The target is the bacterial toxin MazF: MKRGEIRTLQADGYASKPRPLVIVQSDAVDRFDSVITCLLTSYDSSDIDTRVRLEPSPENGLNKVSYVMTDKIVTVDRKLLGYQVGVVDDAAMANIGRQLMRVLGLL

The starting binder is a 121-residue nanobody: EVQLLESGGGLVQPGGSLRLSCAASGFTFSDYRMYWVRQAPGKGPEWVSTIGDDGSSTYYADSVKGRFTISRDNSKNTLYLQMNSLRAEDTAVYYCAKLEPSDGPVGKLYRGQGTLVTVSS

Structure prediction before any mutation:
Amino acid sequence: MKRGEIRTLQADGYASKPRPLVIVQSDAVDRFDSVITCLLTSYDSSDIDTRVRLEPSPENGLNKVSYVMTDKIVTVDRKLLGYQVGVVDDAAMANIGRQLMRVLGLL
Amino acid sequence: EVQLLESGGGLVQPGGSLRLSCAASGFTFSDYRMYWVRQAPGKGPEWVSTIGDDGSSTYYADSVKGRFTISRDNSKNTLYLQMNSLRAEDTAVYYCAKLEPSDGPVGKLYRGQGTLVTVSS
């Protein structure tokens, strides 16, 4: 798995609504059984600068306009990651990185 | 009616190879990404691989990367999984799957009946 992958969070099959995540952990940091992610939402967050808008595309696999919630940083056990939905493009990943630094007080 | 019919499973020795097939009908196959998911006895489902609608994008679970190859033939409405260097932990029922429409940003998987792969000496 790599930074920028969109995965679902799935514990027990496919009976519930899939919950999408973006992997934001650096590929250089891979010694742990868990991975650092941000949640995605389709709720309109256009008024929240730290939430990064993604348009649906063949590469990212999204059905709807979605927002990467850099305010919802979640550590997930790798075994609980479900199917790969797609991949976020490099420009959007750079923006996500900037918003994470902002949210974490590193800018 | 959407149908996904998996075949090609069987008993194989460790280090062996199998090729799974999935015949798709009831939808426009070339419009959809396709998935392989497996479920070992007594365990939850595990995503194995994804292929984009035109076959140009492929993704693999870390546990199978380098050993398994997903492919598709849109003219035959068929999805494939070439499994090489098989290990005992690859023993599972393998399901072909597609996304169903959903309210959220991603869809749920609709899967077929599955084909059993047993890796045992």

The site of interest on MazF combines strand residues, including Arg7, Pro20, Tyr83 and Val85, with loop residues such as Lys17, Pro18, Asn63, Lys64 and Gln84. Numbering runs sequentially along each chain, with no antibody scheme. Every structure and binding effect here is computed, not measured. Each mutant is built on, and compared with, the best design so far, called the working design. Initially this is the starting nanobody, which has no reliable pose on MazF.

## Mutant 1: position 109

With p.Leu109Tyr in CDR3, predicted binding drops. An aliphatic side chain becomes a larger aromatic one, but neither version docks convincingly, so no contact explains the loss.

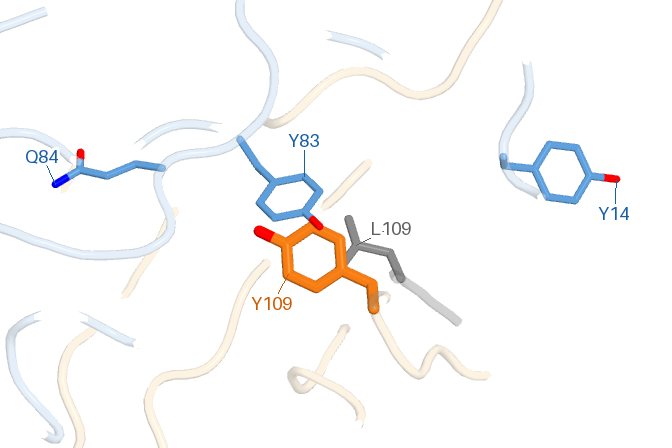
The p.Leu109Tyr swap, old side chain gray and new orange, with MazF Tyr14, Tyr83 and Gln84 in blue. Here and below, any dashes link polar atoms that lie close in one sampled model; a bond that most other predictions lack is treated as absent in the text.

## Mutant 2: position 33

Carrying p.Arg33Leu in CDR1, the binder is expected to attach less firmly. The swap removes a positive charge and hydrogen-bond donors, though the uncertain poses leave any partners unknown.

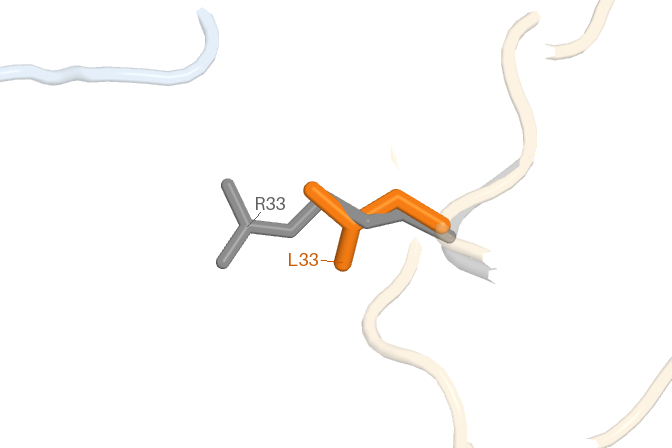
The p.Arg33Leu swap, with the old binder laid onto the new pose and no MazF residue near enough to draw.

## Mutant 3: positions 59, 106 and 108

Per the model, p.Tyr59Gln in CDR2 with p.Val106Asn and p.Lys108Trp in CDR3 probably impairs recognition. Placement remains unreliable, and the three effects cannot be separated.

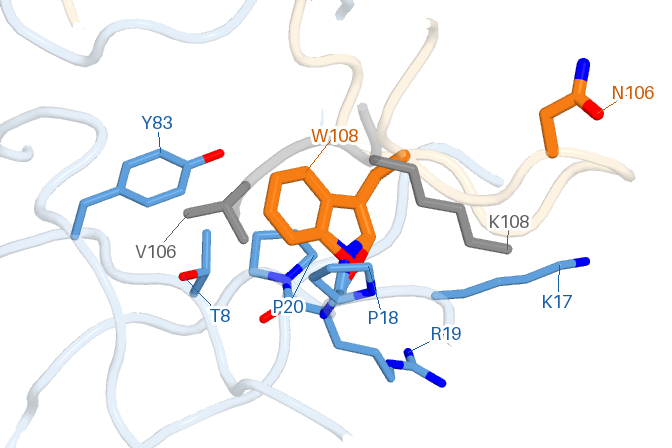
Overlay of p.Val106Asn and p.Lys108Trp near MazF Lys17, Pro18, Pro20 and Tyr83.

## Mutant 4: position 106

The model suggests that p.Val106Ser hinders recognition. Losing valine's hydrophobic surface may matter, but there is no trustworthy pose to confirm it.

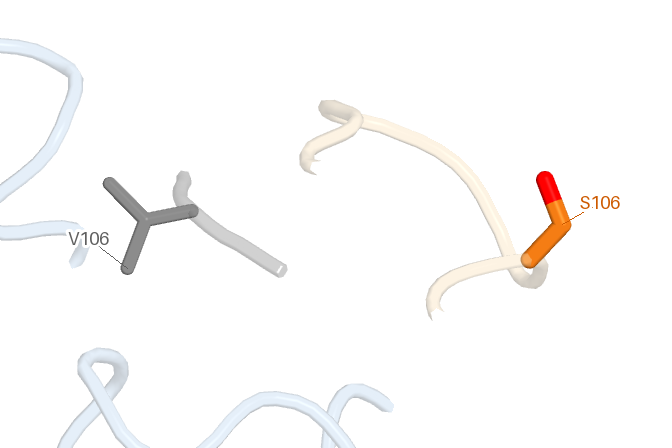
Overlay of p.Val106Ser, with no MazF residue within drawing range.

## Mutant 5: positions 33 and 104

The pair p.Arg33Val and p.Gly104Glu is predicted to lower affinity. Both swaps make the binder more negative, and the second restricts the CDR3 backbone. With docking unresolved, the cause stays open.

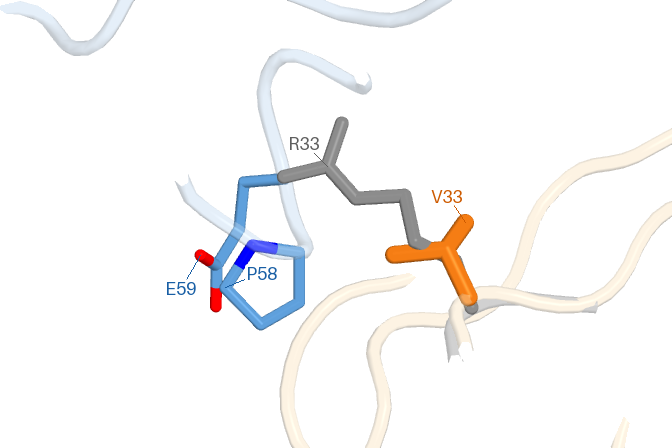
Overlay of p.Arg33Val near MazF Pro58 and Glu59.

## Mutant 6: position 109

With p.Leu109Asp, modelled binding falls. Leucine now outperforms both a larger aromatic residue and a small acid, although no dependable contacts show why.

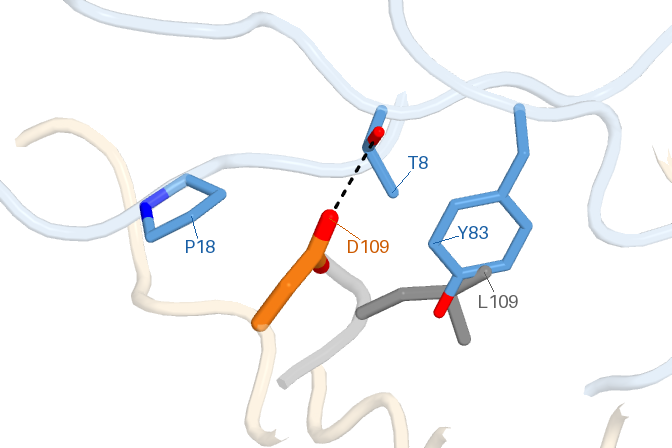
Overlay of p.Leu109Asp near MazF Thr8, Pro18 and Tyr83.

## Mutant 7: position 106

Carrying p.Val106Asn alone, the binder is predicted to hold less firmly. The pose is still undefined, but two unfavorable polar replacements suggest that this position prefers a hydrophobic side chain. The starting nanobody remains the working design.

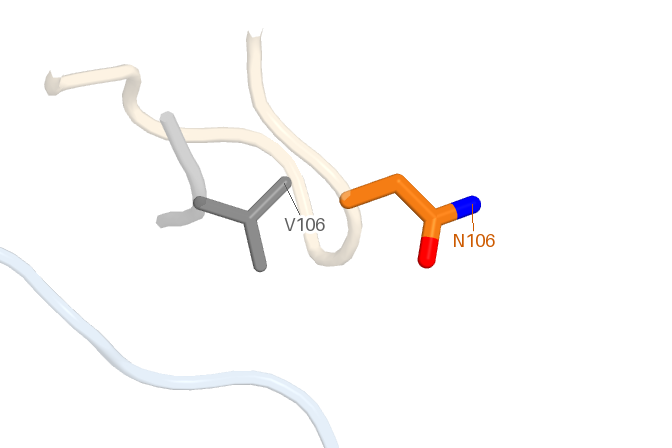
Overlay of p.Val106Asn, with no MazF residue close enough to show.

## Mutant 8: positions 59 and 108

Per the model, p.Tyr59Asp with p.Lys108Pro probably enhances recognition. A credible pose appears, in which binder Asp59 forms a salt bridge with MazF Arg7, and binder Pro108 grazes MazF Ser16 and Pro18.

The charge pair may help orient the binder, or proline may stiffen CDR3 in a useful shape. Because the swaps arrive together, neither can take the credit. Both enter the working design.

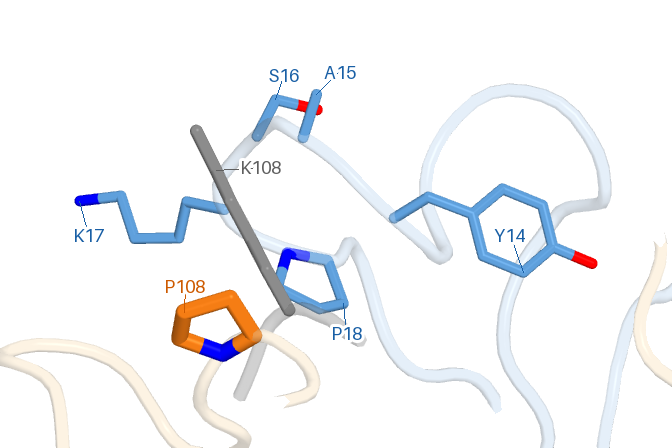
The p.Lys108Pro swap beside MazF residues Tyr14 through Pro18.

## Mutant 9: positions 33 and 53

The model suggests that p.Arg33Lys with p.Asp53Leu hinders recognition. Binder Lys33 keeps arginine's hydrogen bond to the backbone of MazF Val85 but no longer packs against that residue. In CDR2, Leu53 removes a negative charge near MazF Glu59 yet finds no lasting contact.

Binder Ser102 and Gly107 gain hydrogen bonds to MazF Asn63 and Tyr83, respectively. Lost arginine packing or an exposed leucine may outweigh these gains. Neither swap is kept.

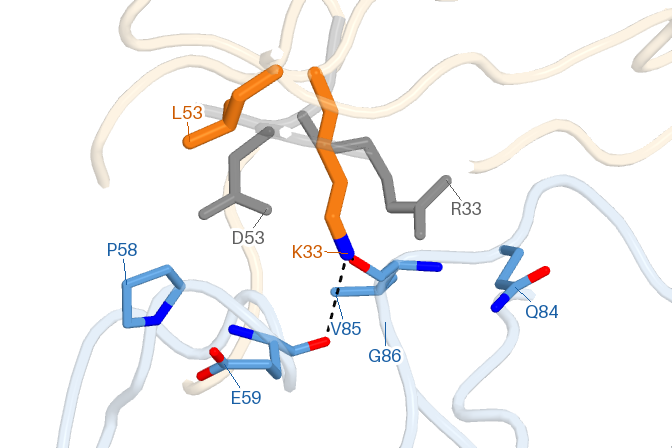
The p.Arg33Lys and p.Asp53Leu swaps with MazF Glu59, Gln84 and Val85.

## Mutant 10: position 50

The CDR2 swap p.Thr50His is predicted to enhance affinity. Threonine only brushes MazF Gln84, whereas histidine rests against it, so the larger polar ring plausibly fills a gap.

Other contacts shift too. Binder framework residue Trp47 gains packing with MazF Arg7 and a backbone hydrogen bond to MazF Gln10. Binder Ser102 gains a hydrogen bond to MazF Asn63, while binder Pro105 leaves MazF Thr41. A single swap accounts for this improvement, and His50 joins the working design.

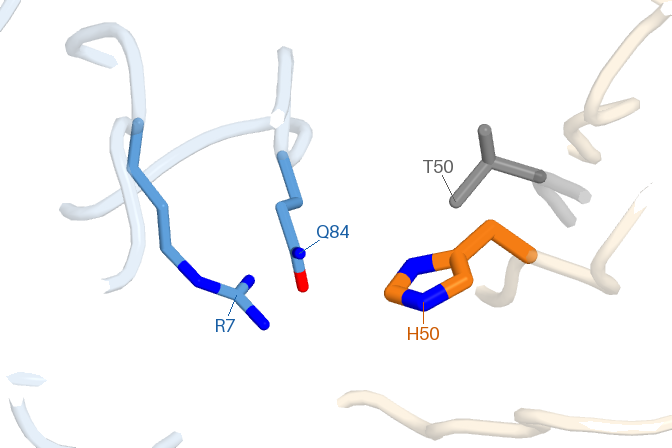
The p.Thr50His swap with MazF Arg7 and Gln84.

## Mutant 11: positions 35 and 104

With p.Tyr35Phe in CDR1 and p.Gly104Glu, predicted binding drops sharply. Binder Phe35 still lies against MazF Tyr83, but packs against MazF Gln84 where tyrosine hydrogen-bonded to its backbone. Binder Glu104 retains glycine's backbone hydrogen bond to MazF Asn63 and adds packing with MazF Lys17.

Despite further gains elsewhere, binder Ser102 loses a hydrogen bond to MazF Asn63, and binder Pro105 trades MazF Pro20 for Lys64. A side chain at 104 may disturb the loop's fit, although its effect is not isolated. The working design stands.

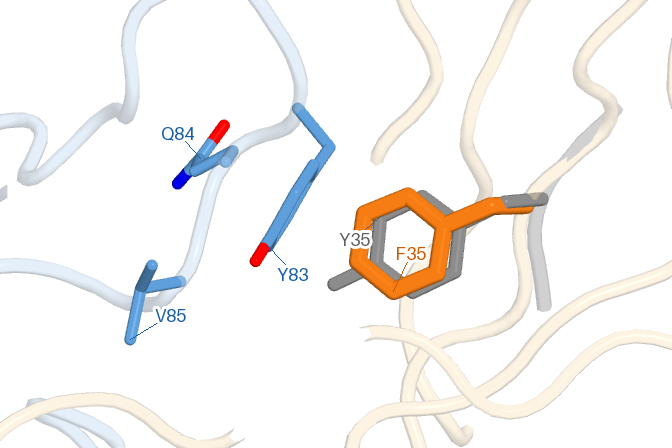
The p.Tyr35Phe swap with MazF Tyr83, Gln84 and Val85.

## Mutant 12: positions 33, 102 and 109

Carrying p.Arg33Tyr, p.Ser102Gln and p.Leu109Phe, the binder is expected to attach far less firmly, and it loses its defined pose. In the working design, Arg33 hydrogen-bonds to the backbone of MazF Gln84 and Val85, binder Ser102 bonds to MazF Asn63, and binder Leu109 sits against MazF Tyr14 and Tyr83. Three contact points change shape at once, so any could be responsible. None of the swaps is kept.

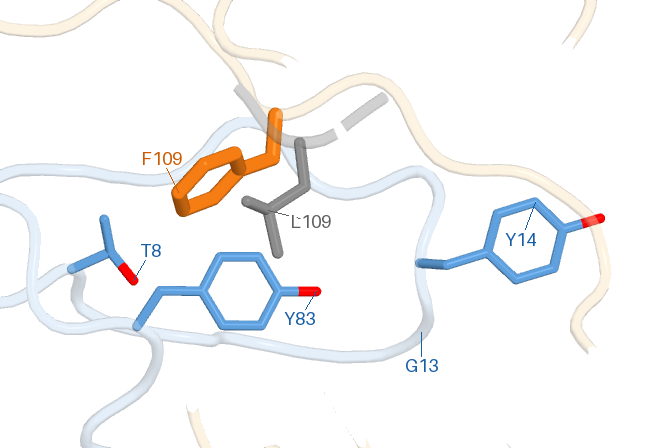
The p.Leu109Phe swap with MazF Thr8, Gly13, Tyr14 and Tyr83.

## Mutant 13: positions 35, 102 and 108

Per the model, combining p.Tyr35Glu, p.Ser102Lys and p.Pro108Glu severely impairs recognition, leaving no reliable pose. Charged side chains replace the binder's ring against MazF Tyr83, its serine bonded to MazF Asn63, and its proline against MazF Pro18. Burying charges without partners is costly, which may explain the result. The mutant is discarded.

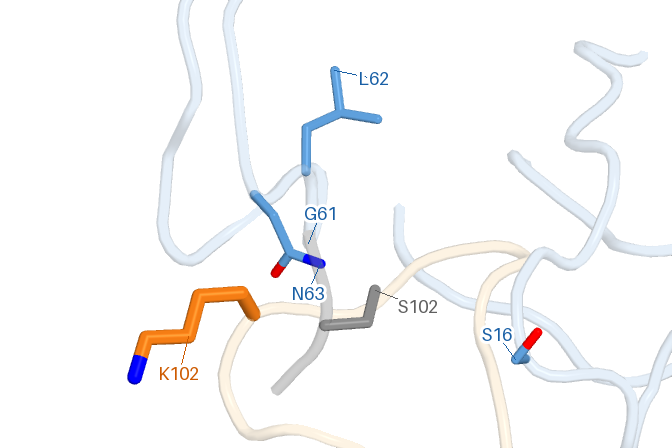
The p.Ser102Lys swap laid onto the earlier pose, near MazF Ser16, Gly61, Leu62 and Asn63.

## Mutant 14: positions 35 and 105

The model suggests that p.Tyr35Phe with p.Pro105Asn hinders recognition. Binder Phe35 again exchanges a hydrogen bond for packing at MazF Gln84, while binder His50 gains a bond to that residue. Binder Asn105 preserves proline's contacts with MazF Pro20, Ser42 and Asn63, and adds hydrogen bonds to MazF Ser42 and Ser66.

These contacts do not explain the loss. Proline's rigidity may be worth more than new hydrogen bonds, which must compete with water. The working design is unchanged.

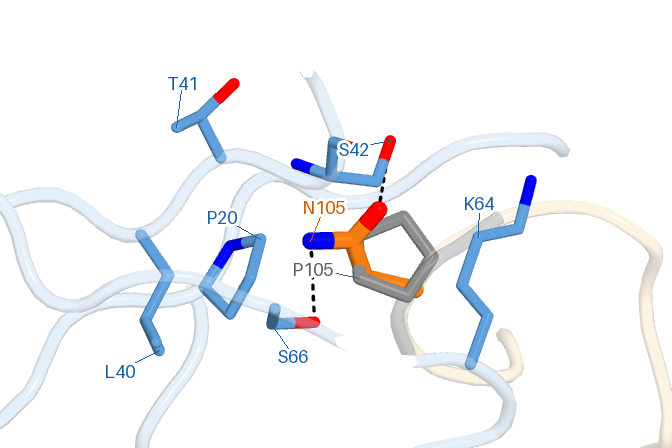
The p.Pro105Asn swap with MazF Pro20, Ser42, Lys64 and Ser66.

## Mutant 15: positions 59 and 109

The pair p.Asp59Glu and p.Leu109Phe is predicted to lower affinity greatly, and docking becomes uncertain. Binder Asp59 pairs with MazF Arg7 but also lies near MazF Glu5, so a longer acid may fit poorly. Phenylalanine may be too bulky where binder Leu109 meets MazF Tyr14 and Tyr83. Phe109 appears in two large losses, though never alone. Both swaps are dropped.

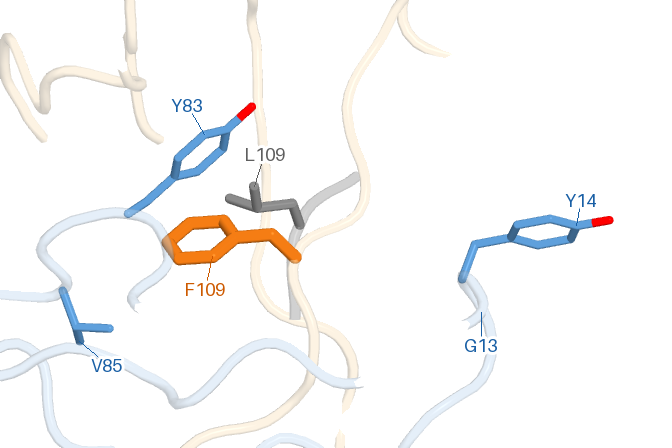
The p.Leu109Phe swap with MazF Gly13, Tyr14, Tyr83 and Val85.

## Mutant 16: positions 35, 59 and 99

With p.Tyr35Phe, p.Asp59Tyr and p.Leu99Ile, predicted binding rises. Binder Phe35 stays against MazF Tyr83 without the hydrogen bond to MazF Gln84. In CDR3, Ile99 contacts MazF Tyr83, whereas leucine also reached MazF Val85. The binder's restored Tyr59 only skims MazF Gln84, giving up the salt bridge to MazF Arg7 but also the like-charge approach to MazF Glu5.

In the framework, Trp47 leaves MazF Gln10 and Gly82 for Gln84, and binder Asp62 bonds to the backbone of MazF Met1. Binder Ser102 loses its backbone bond to MazF Asn63. Relieved repulsion and rearranged packing may outweigh the lost contacts, but no single swap can be credited. All three enter the working design.

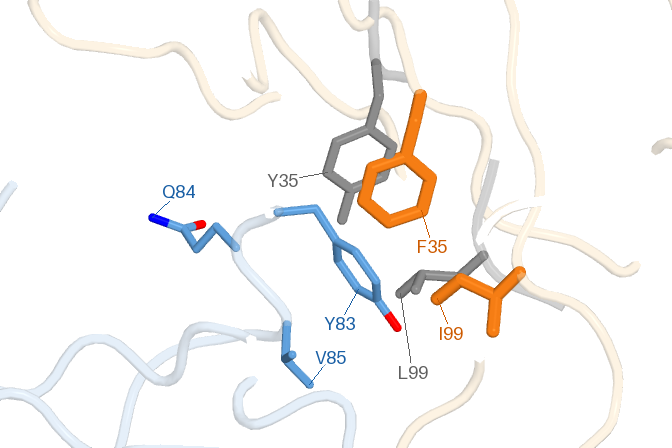
The p.Tyr35Phe and p.Leu99Ile swaps with MazF Tyr83, Gln84 and Val85.

## Mutant 17: positions 99, 104 and 107

Carrying p.Ile99Phe, p.Gly104Trp and p.Gly107Tyr, the binder is expected to hold far less firmly, with no convincing pose. Beforehand, binder Ile99 packs against MazF Tyr83, while the backbones of binder Gly104 and Gly107 bond to MazF Asn63 and Tyr83, respectively. Three aromatic rings probably crowd a loop that lies this close to its target. The working design stays.

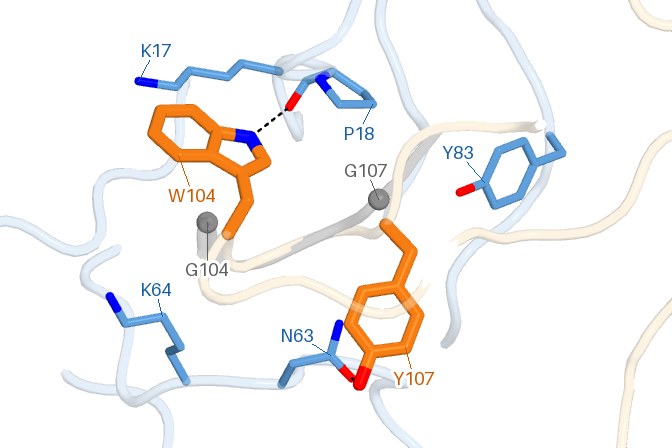
The p.Gly104Trp and p.Gly107Tyr swaps with MazF Lys17, Pro18, Asn63, Lys64 and Tyr83.

## Mutant 18: positions 35 and 104

Per the model, p.Phe35Tyr with p.Gly104Glu strongly impairs recognition. Binder Tyr35 recovers its bond to the MazF Gln84 backbone, and binder Glu104 again touches MazF Lys17 while keeping the bond to MazF Asn63. Binder Val106 gains contact with MazF Tyr83, but binder Pro105 once more leaves MazF Pro20.

Compare mutant 11: position 35 changes in the opposite direction, yet the loss is large both times. This points to Glu104, perhaps through displacement of the neighboring proline. Neither swap is kept.

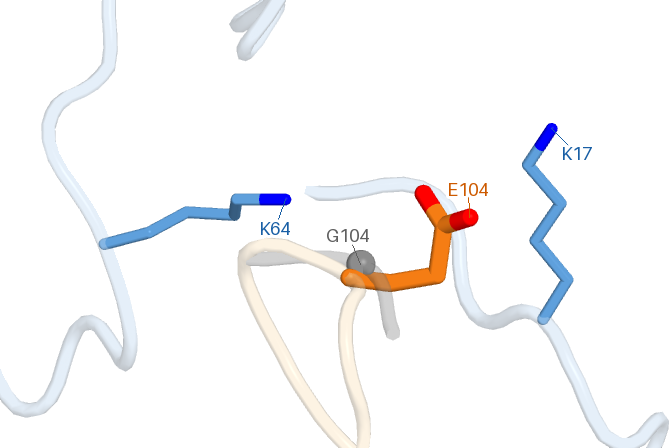
The p.Gly104Glu swap with MazF Lys17 and Lys64.

## The resulting design

The best design overall is mutant 16: EVQLLESGGGLVQPGGSLRLSCAASGFTFSDYRMFWVRQAPGKGPEWVSHIGDDGSSTYYADSVKGRFTISRDNSKNTLYLQMNSLRAEDTAVYYCAKIEPSDGPVGPLYRGQGTLVTVSS

It carries p.Tyr35Phe, p.Thr50His, p.Leu99Ile and p.Lys108Pro, with position 59 back at tyrosine. Its predicted binding is far better than that of the start, and the modelled interface is moderately confident.

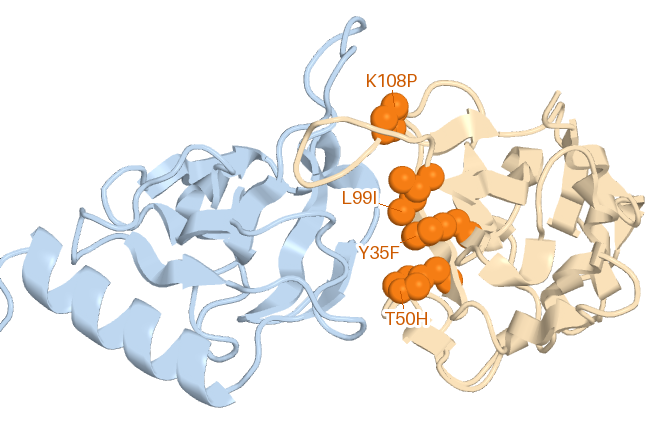
The whole final complex, with MazF pale blue, the binder pale orange and side chains that differ from the start as orange spheres.

## What MazF wants from a binder

The predictions favor a hydrophobic cluster around MazF Tyr83, built from the binder's aromatic Phe35 and Trp47 and aliphatic Ile99 and Leu109. Beside it, they favor histidine at binder position 50 against MazF Gln84, and arginine at 33 reaching the MazF Val85 backbone. Binder Asp103 pairs with MazF Lys17 and binder Asp62 bonds to MazF Met1, though neither is varied here. The salt bridge to MazF Arg7 appears dispensable.

In CDR3, the predictions favor glycines at 104 and 107, bonding through their backbones, with compact nonpolar Pro105, Val106 and Pro108 covering MazF Pro18 and Pro20. They disfavor polar residues at binder position 106 and the tested replacements of binder Arg33 and Leu109. On the weaker evidence of combined swaps, they also argue against bulky residues at the two glycines and charges at packing positions 35 and 108.